The target was [ribosomal protein bS18]-alanine N-acetyltransferase from Gammaproteobacteria.

Target sequence: MKGSELCFRRMTLADIKWVMKVEREVYQFPWTDKIFNDCIRVGYHCWLALHQQHIVGHAVISVTAGESHMLNLSIAREHQRKGYGRQFIEFLIDEARERNAQTMLLEVRPSNAAAINCYNSAGFNEIGCRKDYYPAPEGREDALLFARQISQPADLHNS

Starting nanobody, numbered sequentially along the chain: EVQLVESGGGLVQPGGSLRLSCTASGMLSFNMIFGWYRQAPGNQRELAATIPYGGSTDYADSVKGRFTISRDKNTVYLQMNSLKPEDTAVYYCHLRQLRSNEGPIEYWGQGTQVTVSS

Predicted starting complex, target first:
Amino acid sequence: MKGSELCFRRMTLADIKWVMKVEREVYQFPWTDKIFNDCIRVGYHCWLALHQQHIVGHAVISVTAGESHMLNLSIAREHQRKGYGRQFIEFLIDEARERNAQTMLLEVRPSNAAAINCYNSAGFNEIGCRKDYYPAPEGREDALLFARQISQPADLHNS
Amino acid sequence: EVQLVESGGGLVQPGGSLRLSCTASGMLSFNMIFGWYRQAPGNQRELAATIPYGGSTDYADSVKGRFTISRDKNTVYLQMNSLKPEDTAVYYCHLRQLRSNEGPIEYWGQGTQVTVSS
């Protein structure tokens, strides 16, 4: 998207304080700083999204055995509803594809309609459900499993 | 739920070797980070080694070159060579399951004692 173009850079340990501020404002049961530290230490692909040099979001993906998993994607509250989530998703798909992933998978709460709509618009489809997967204030909530083919079949089949 | 079953601890002389193992069972996800932590008397529990699904192993500086973490499916191993008295500790198997965005969950083994003494 031209007028709202993002830049991306790797997350470092120095970024984790900022990441945790966003995590606590966006999620009721956020990841912890130790988890982001662990992801960096073990070589998962941890990214920041920036608009005009201001951090607007962060993400973590893993890639192995032809699969990628979107483990974390968060946009700071004041930067939501500006198309940044969709731009970040497309960047992460490109990163996973460059690392030879054929598929990207993620998990999402059924109650998170905004995220589901965003993932659907980005070409993800529901492929399953895990019962009682996420914590919730009164018990547990299922997780929807979403997937997208991210190899380049469209480029090969558009002839 | 997930259960972690550890084995392999014991008493060994300085310069000796031990191999710890930990098997995870139950409802496991793909996005698991296994680790071995240790706690010496009077100290805080500290990381010794980690191995993720789909990433790189990592080690504490104090054990690099002497310890090797490895994984075969749902079993994680810690090969400990050239053991020193300062390696004496309770060693804990650790599993972190990453659920997308929210609600990470971690599990700990009961711990196995490693004692390095002449």

All structures and outcomes here are predictions, with no binding measurements behind them.

## Trial 1: S100D

We begin in the binder's CDR3, where S100D ranked far lower than the starting design. The serine had hydrogen-bonded to the target's E107 side chain and the backbone of M70 and E107. With aspartate, no reliable bound structure emerged. A negative charge was probably unwelcome beside a glutamate and backbone oxygens.

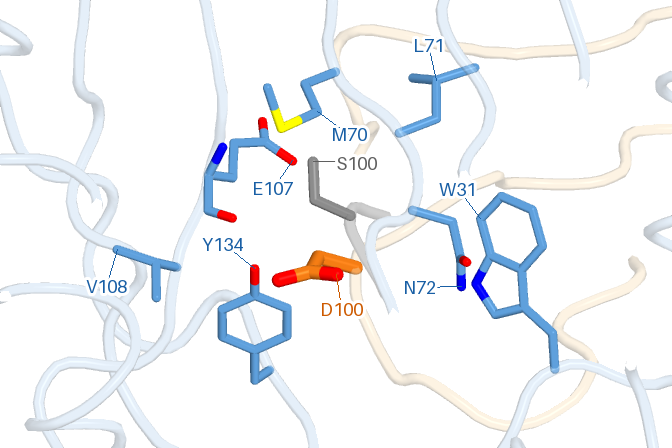
S100D near target M70, E107 and Y134, with the old side chain gray, the new one orange and target residues blue. In every panel, a dashed line is a polar contact in that particular model; the text follows the consensus of the predictions, so the two can differ.

## Trial 2: S29Y

With S29Y in CDR1, the modelled interface improved, and this design became the incumbent. Serine had only grazed the target's R130, whereas tyrosine lay against both R130 and Y133. An aromatic ring suits such flat neighbours, which plausibly outweighed the contacts lost at binder N31 and Y53.

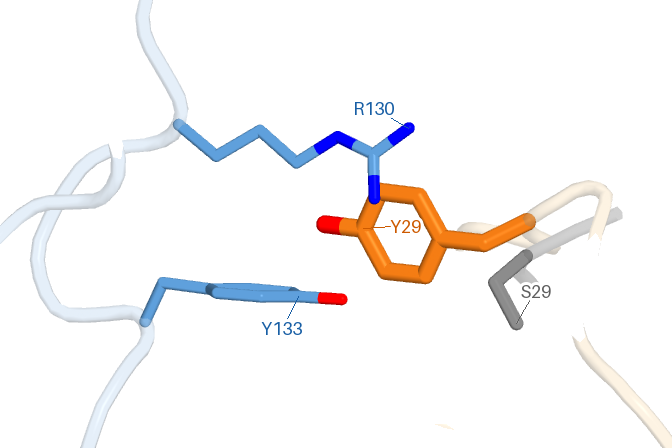
S29Y beside target R130 and Y133.

## Trial 3: Y53R, S56G and R99L

Combining Y53R and S56G in CDR2 with R99L in CDR3 ranked far lower than the incumbent. Position 53 stopped packing against target T64, position 56 lost its backbone hydrogen bond to V42, and position 99 lost its bond to the Y133 backbone. This trial alone could not apportion the blame.

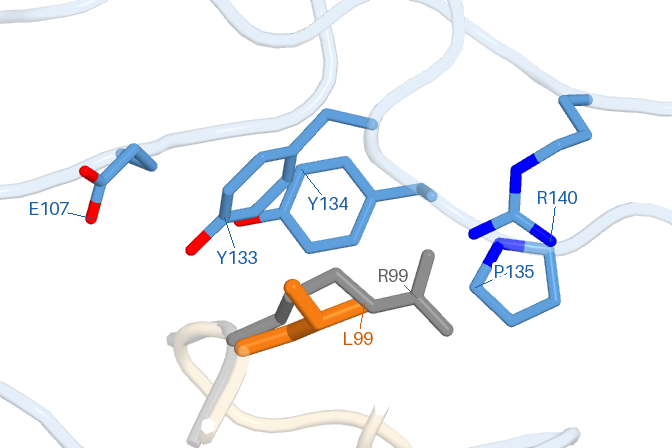
R99L among target Y133, Y134, P135 and R140.

## Trial 4: P52I, S56G and E102S

P52I and S56G in CDR2, together with E102S in CDR3, ranked higher, and all three were carried forward. Isoleucine kept proline's hydrophobic contacts with target V42 and Y44, while glycine gave up the backbone bond to V42. At 102, a salt bridge to target R109 became a hydrogen bond, packing against Y27 and F29 disappeared, and the backbone bonded to W31. The credit belonged to the set, since no mutation was isolated.

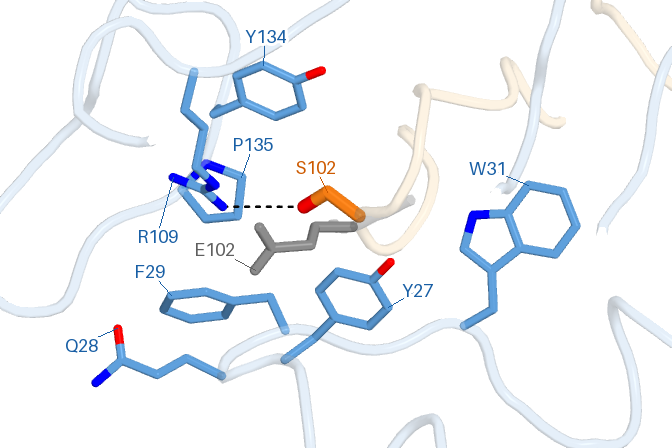
E102S near target F29, W31, R109 and Y134.

## Trial 5: R99K

The modelled interface deteriorated sharply with R99K in CDR3. Yet lysine reproduced arginine's hydrogen bonds to target W31 and the Y133 backbone, its packing against Y133 and Y134, and its like-charge proximity to R140. Binder L98 lost contact with target L71, but the contacts hardly explained so large a drop.

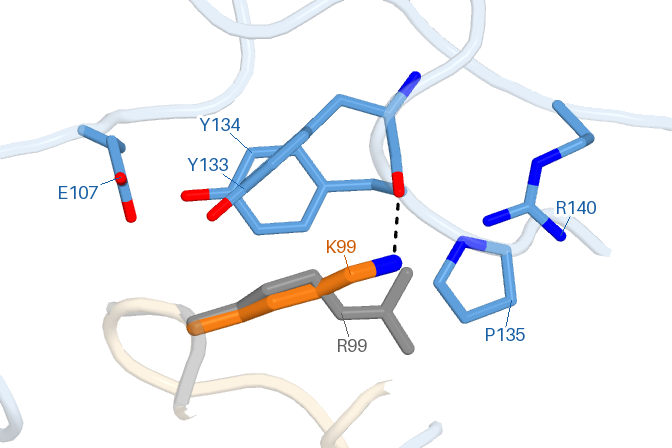
R99K beside target Y133, Y134 and R140.

## Trial 6: G56Y

G56Y in CDR2 ranked far below the incumbent. Where glycine had just brushed target V42, tyrosine pressed against V42 and G43, and binder L98 lost its packing with target W31. The added contact may have come at the price of crowding, or of the backbone freedom that glycine allows.

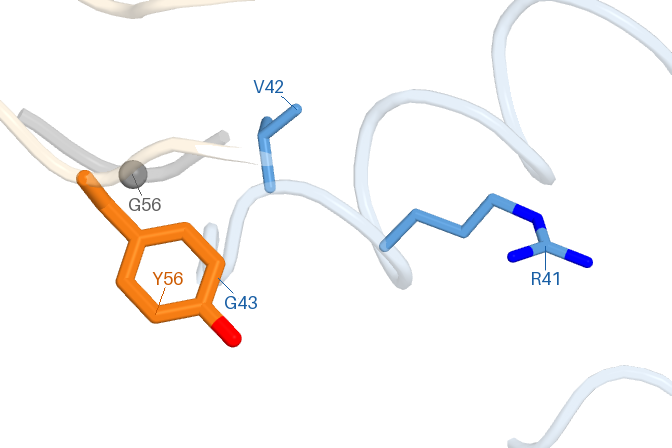
G56Y next to target R41, V42 and G43.

## Trial 7: R99L

On its own, R99L ranked lower. Leucine still lay against target Y133 and Y134 and removed the positive charge near R140, but its side chain could not hydrogen-bond to the Y133 backbone. Neighbouring binder L98 also lost packing. Since lysine had kept that bond and fared worse still, arginine's particular shape may have mattered more than the bond or the charge alone.

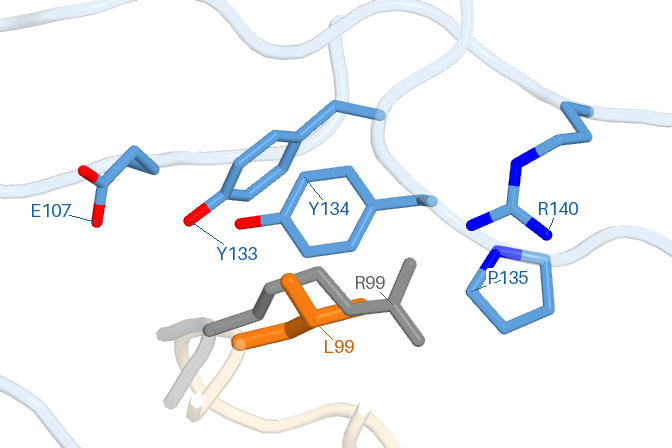
R99L beside target Y133, Y134 and R140.

## Trial 8: D58Y

D58Y in CDR2 left the ranking essentially unchanged, and the incumbent stayed. Aspartate had rested against the target's helical residue R41, and tyrosine did likewise. A negative charge was apparently dispensable here.

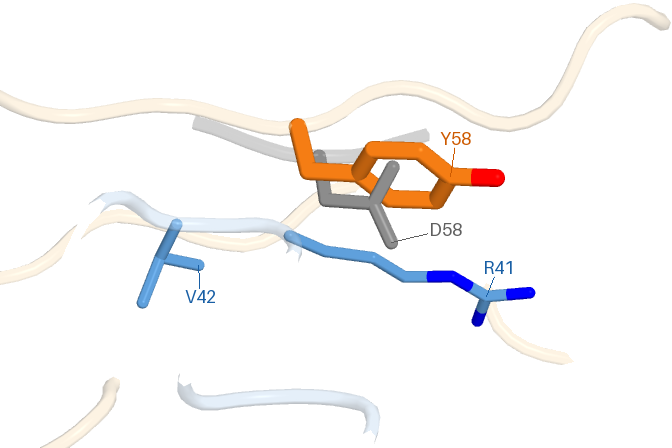
D58Y near target R41 and V42.

## Trial 9: G56M

With G56M, the modelled interface deteriorated. Methionine, like glycine, made only glancing contact with target V42, so its length bought nothing. Together with the tyrosine result, this suggested that the position preferred a very small residue.

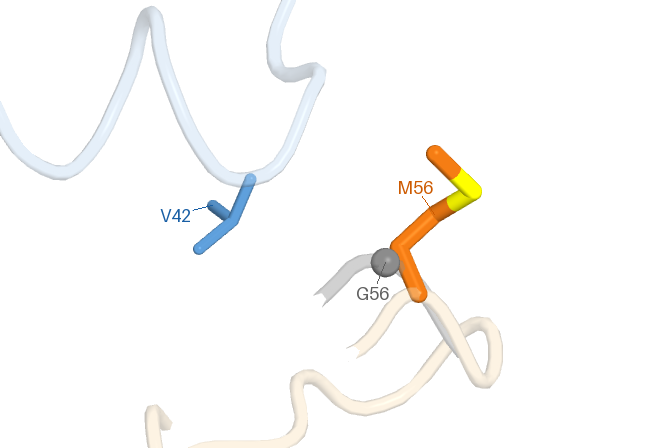
G56M beside target V42.

## Trial 10: N101M

N101M in CDR3 ranked about level with the incumbent and was not kept. Asparagine had hydrogen-bonded to target Y27 and the backbone of L71 and L73. Methionine instead packed among Y27, V108, R109, N112 and Y134, with a backbone bond to R109, while binder S100 rearranged its hydrogen bonds. New packing seemed to offset the lost polar network.

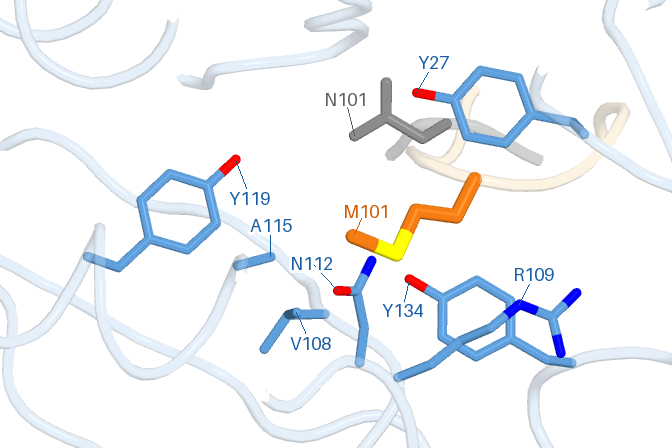
N101M among target Y27, V108, R109, N112 and Y134.

## Trial 11: F30W, I33V and R99K

F30W and I33V in CDR1, joined by R99K, ranked far lower. Phenylalanine had touched target E67, whereas tryptophan hydrogen-bonded to H69 and also reached L105, E107, R130 and L145. The shorter valine lost most of its contact with Y44, and lysine no longer packed against Y134. R99K had already caused a large drop alone, so the CDR1 mutations could not be judged.

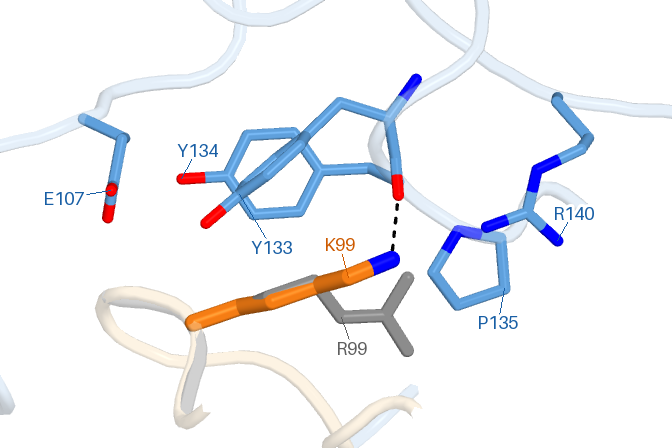
R99K near target E107, Y133, Y134 and R140.

## Trial 12: S100A

S100A made no appreciable difference to the ranking, so serine remained. Alanine lost the hydroxyl's bonds to the backbone of target M70 and E107, but kept its own backbone bonds to E107 and Y134 and still packed against E107. Set beside aspartate, this suggested that being small and uncharged mattered more than the hydroxyl.

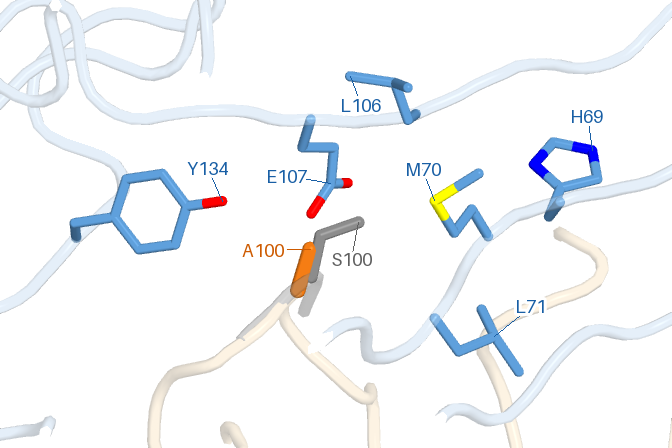
S100A near target M70, E107 and Y134.

## Trial 13: D58E

The design carrying D58E ranked lower. Despite keeping aspartate's charge, the longer glutamate only skimmed target R41 and V42, and binder L98 lost contact with target W31. Aspartate and tyrosine had both packed against R41, so that fit probably counted for more than charge.

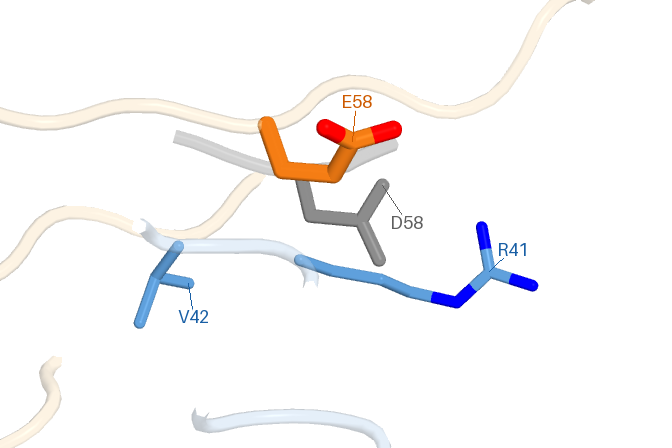
D58E near target R41 and V42.

## Trial 14: Y53R

Y53R by itself improved the modelled interface and gave a new incumbent. Tyrosine had packed against target T64, which arginine scarcely reached. Elsewhere, binder Y29 regained contact with target Y133, while binder L98 and R99 each lost some packing. These changes offered no clear explanation, but the result showed that the mutation's earlier appearance in a losing combination had been a poor guide to its own effect.

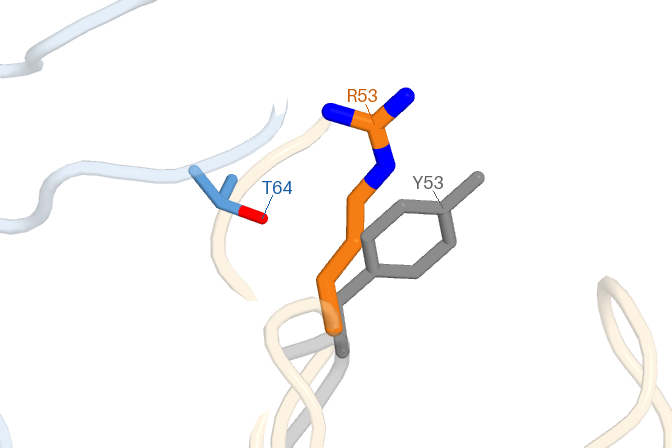
Y53R beside target T64.

## Trial 15: M32Q

M32Q in CDR1 ranked higher and was carried forward. Neither methionine nor glutamine did more than graze target Y44. Next door, however, binder I33 gained packing against target D38 and V42, although binder D58 also came near the like-charged D38. The benefit may have been indirect, through better seating of CDR1 against that helix.

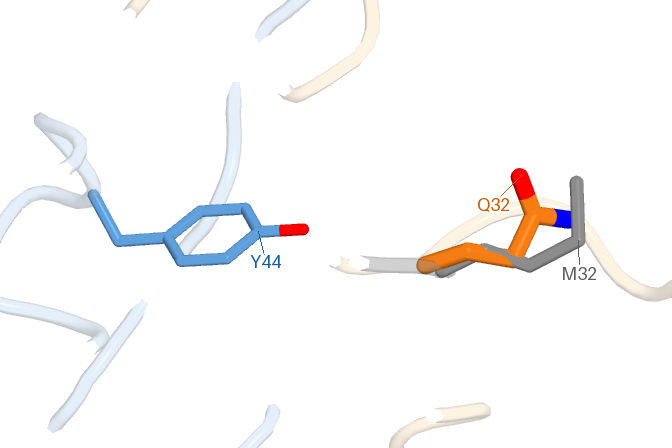
M32Q near target Y44.

## Trial 16: L98S

After L98S in CDR3, the modelled interface deteriorated badly. Leucine had packed against target Y44, and serine touched W31 instead. In CDR1, binder N31 traded its hydrogen bonds with target S62 and H69 for one with Y44, and binder Y29 left R130. Leucine's hydrophobic bulk probably helped hold both loops in place.

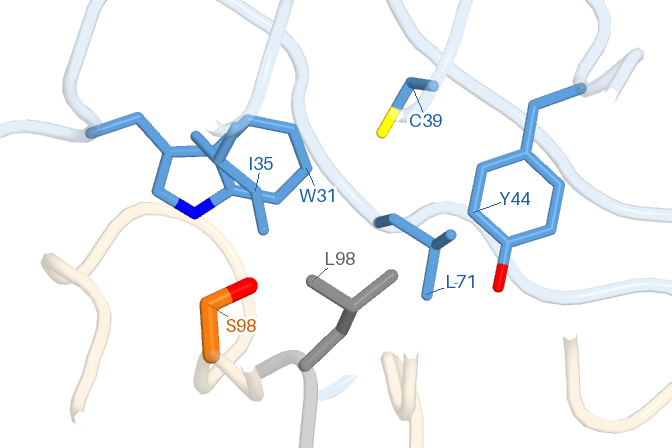
L98S among target W31, I35, Y44 and L71.

## What this target wants

The best design carried S29Y, M32Q, P52I, Y53R, S56G and E102S. It ranked far higher than the start, with a confidently predicted interface.

Final sequence: EVQLVESGGGLVQPGGSLRLSCTASGMLYFNQIFGWYRQAPGNQRELAATIIRGGGTDYADSVKGRFTISRDKNTVYLQMNSLKPEDTAVYYCHLRQLRSNSGPIEYWGQGTQVTVSS

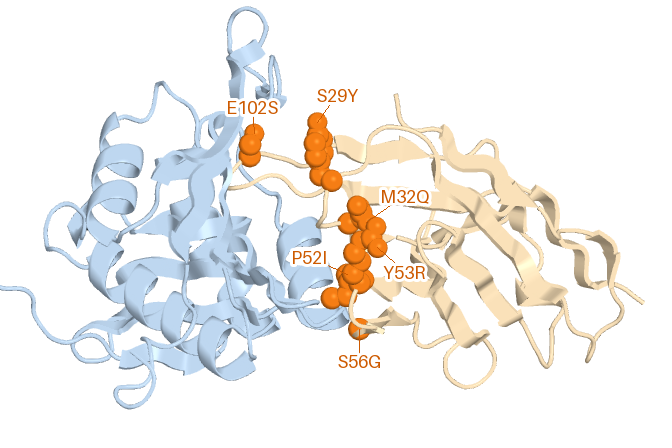
The final complex, with the target pale blue, the binder pale orange and side chains that differ from the start as orange spheres.

In CDR3, the predictions favored hydrophobic leucine at 98 against target Y44, arginine at 99 against Y133, and a small, neutral residue at 100 beside E107. Position 101 accepted either polar asparagine or hydrophobic methionine. Serine at 102, bonded to target R109, was supported only as part of a combination. Binder R96, never varied, kept its salt bridge to target D38.

In CDR1, they favored an aromatic ring at 29 against target R130 and Y133, and glutamine over methionine at 32. Binder N31 hydrogen-bonded to target S62 and H69, while binder I33 and CDR2's I52 covered target V42 and Y44. Elsewhere in CDR2, the models preferred arginine to tyrosine at 53, glycine to larger residues at 56, and a side chain at 58 that packed against target R41.

The predictions argued against a negative charge at 100, serine at 98, bulk at 56, glutamate at 58, and replacing R99, even with lysine.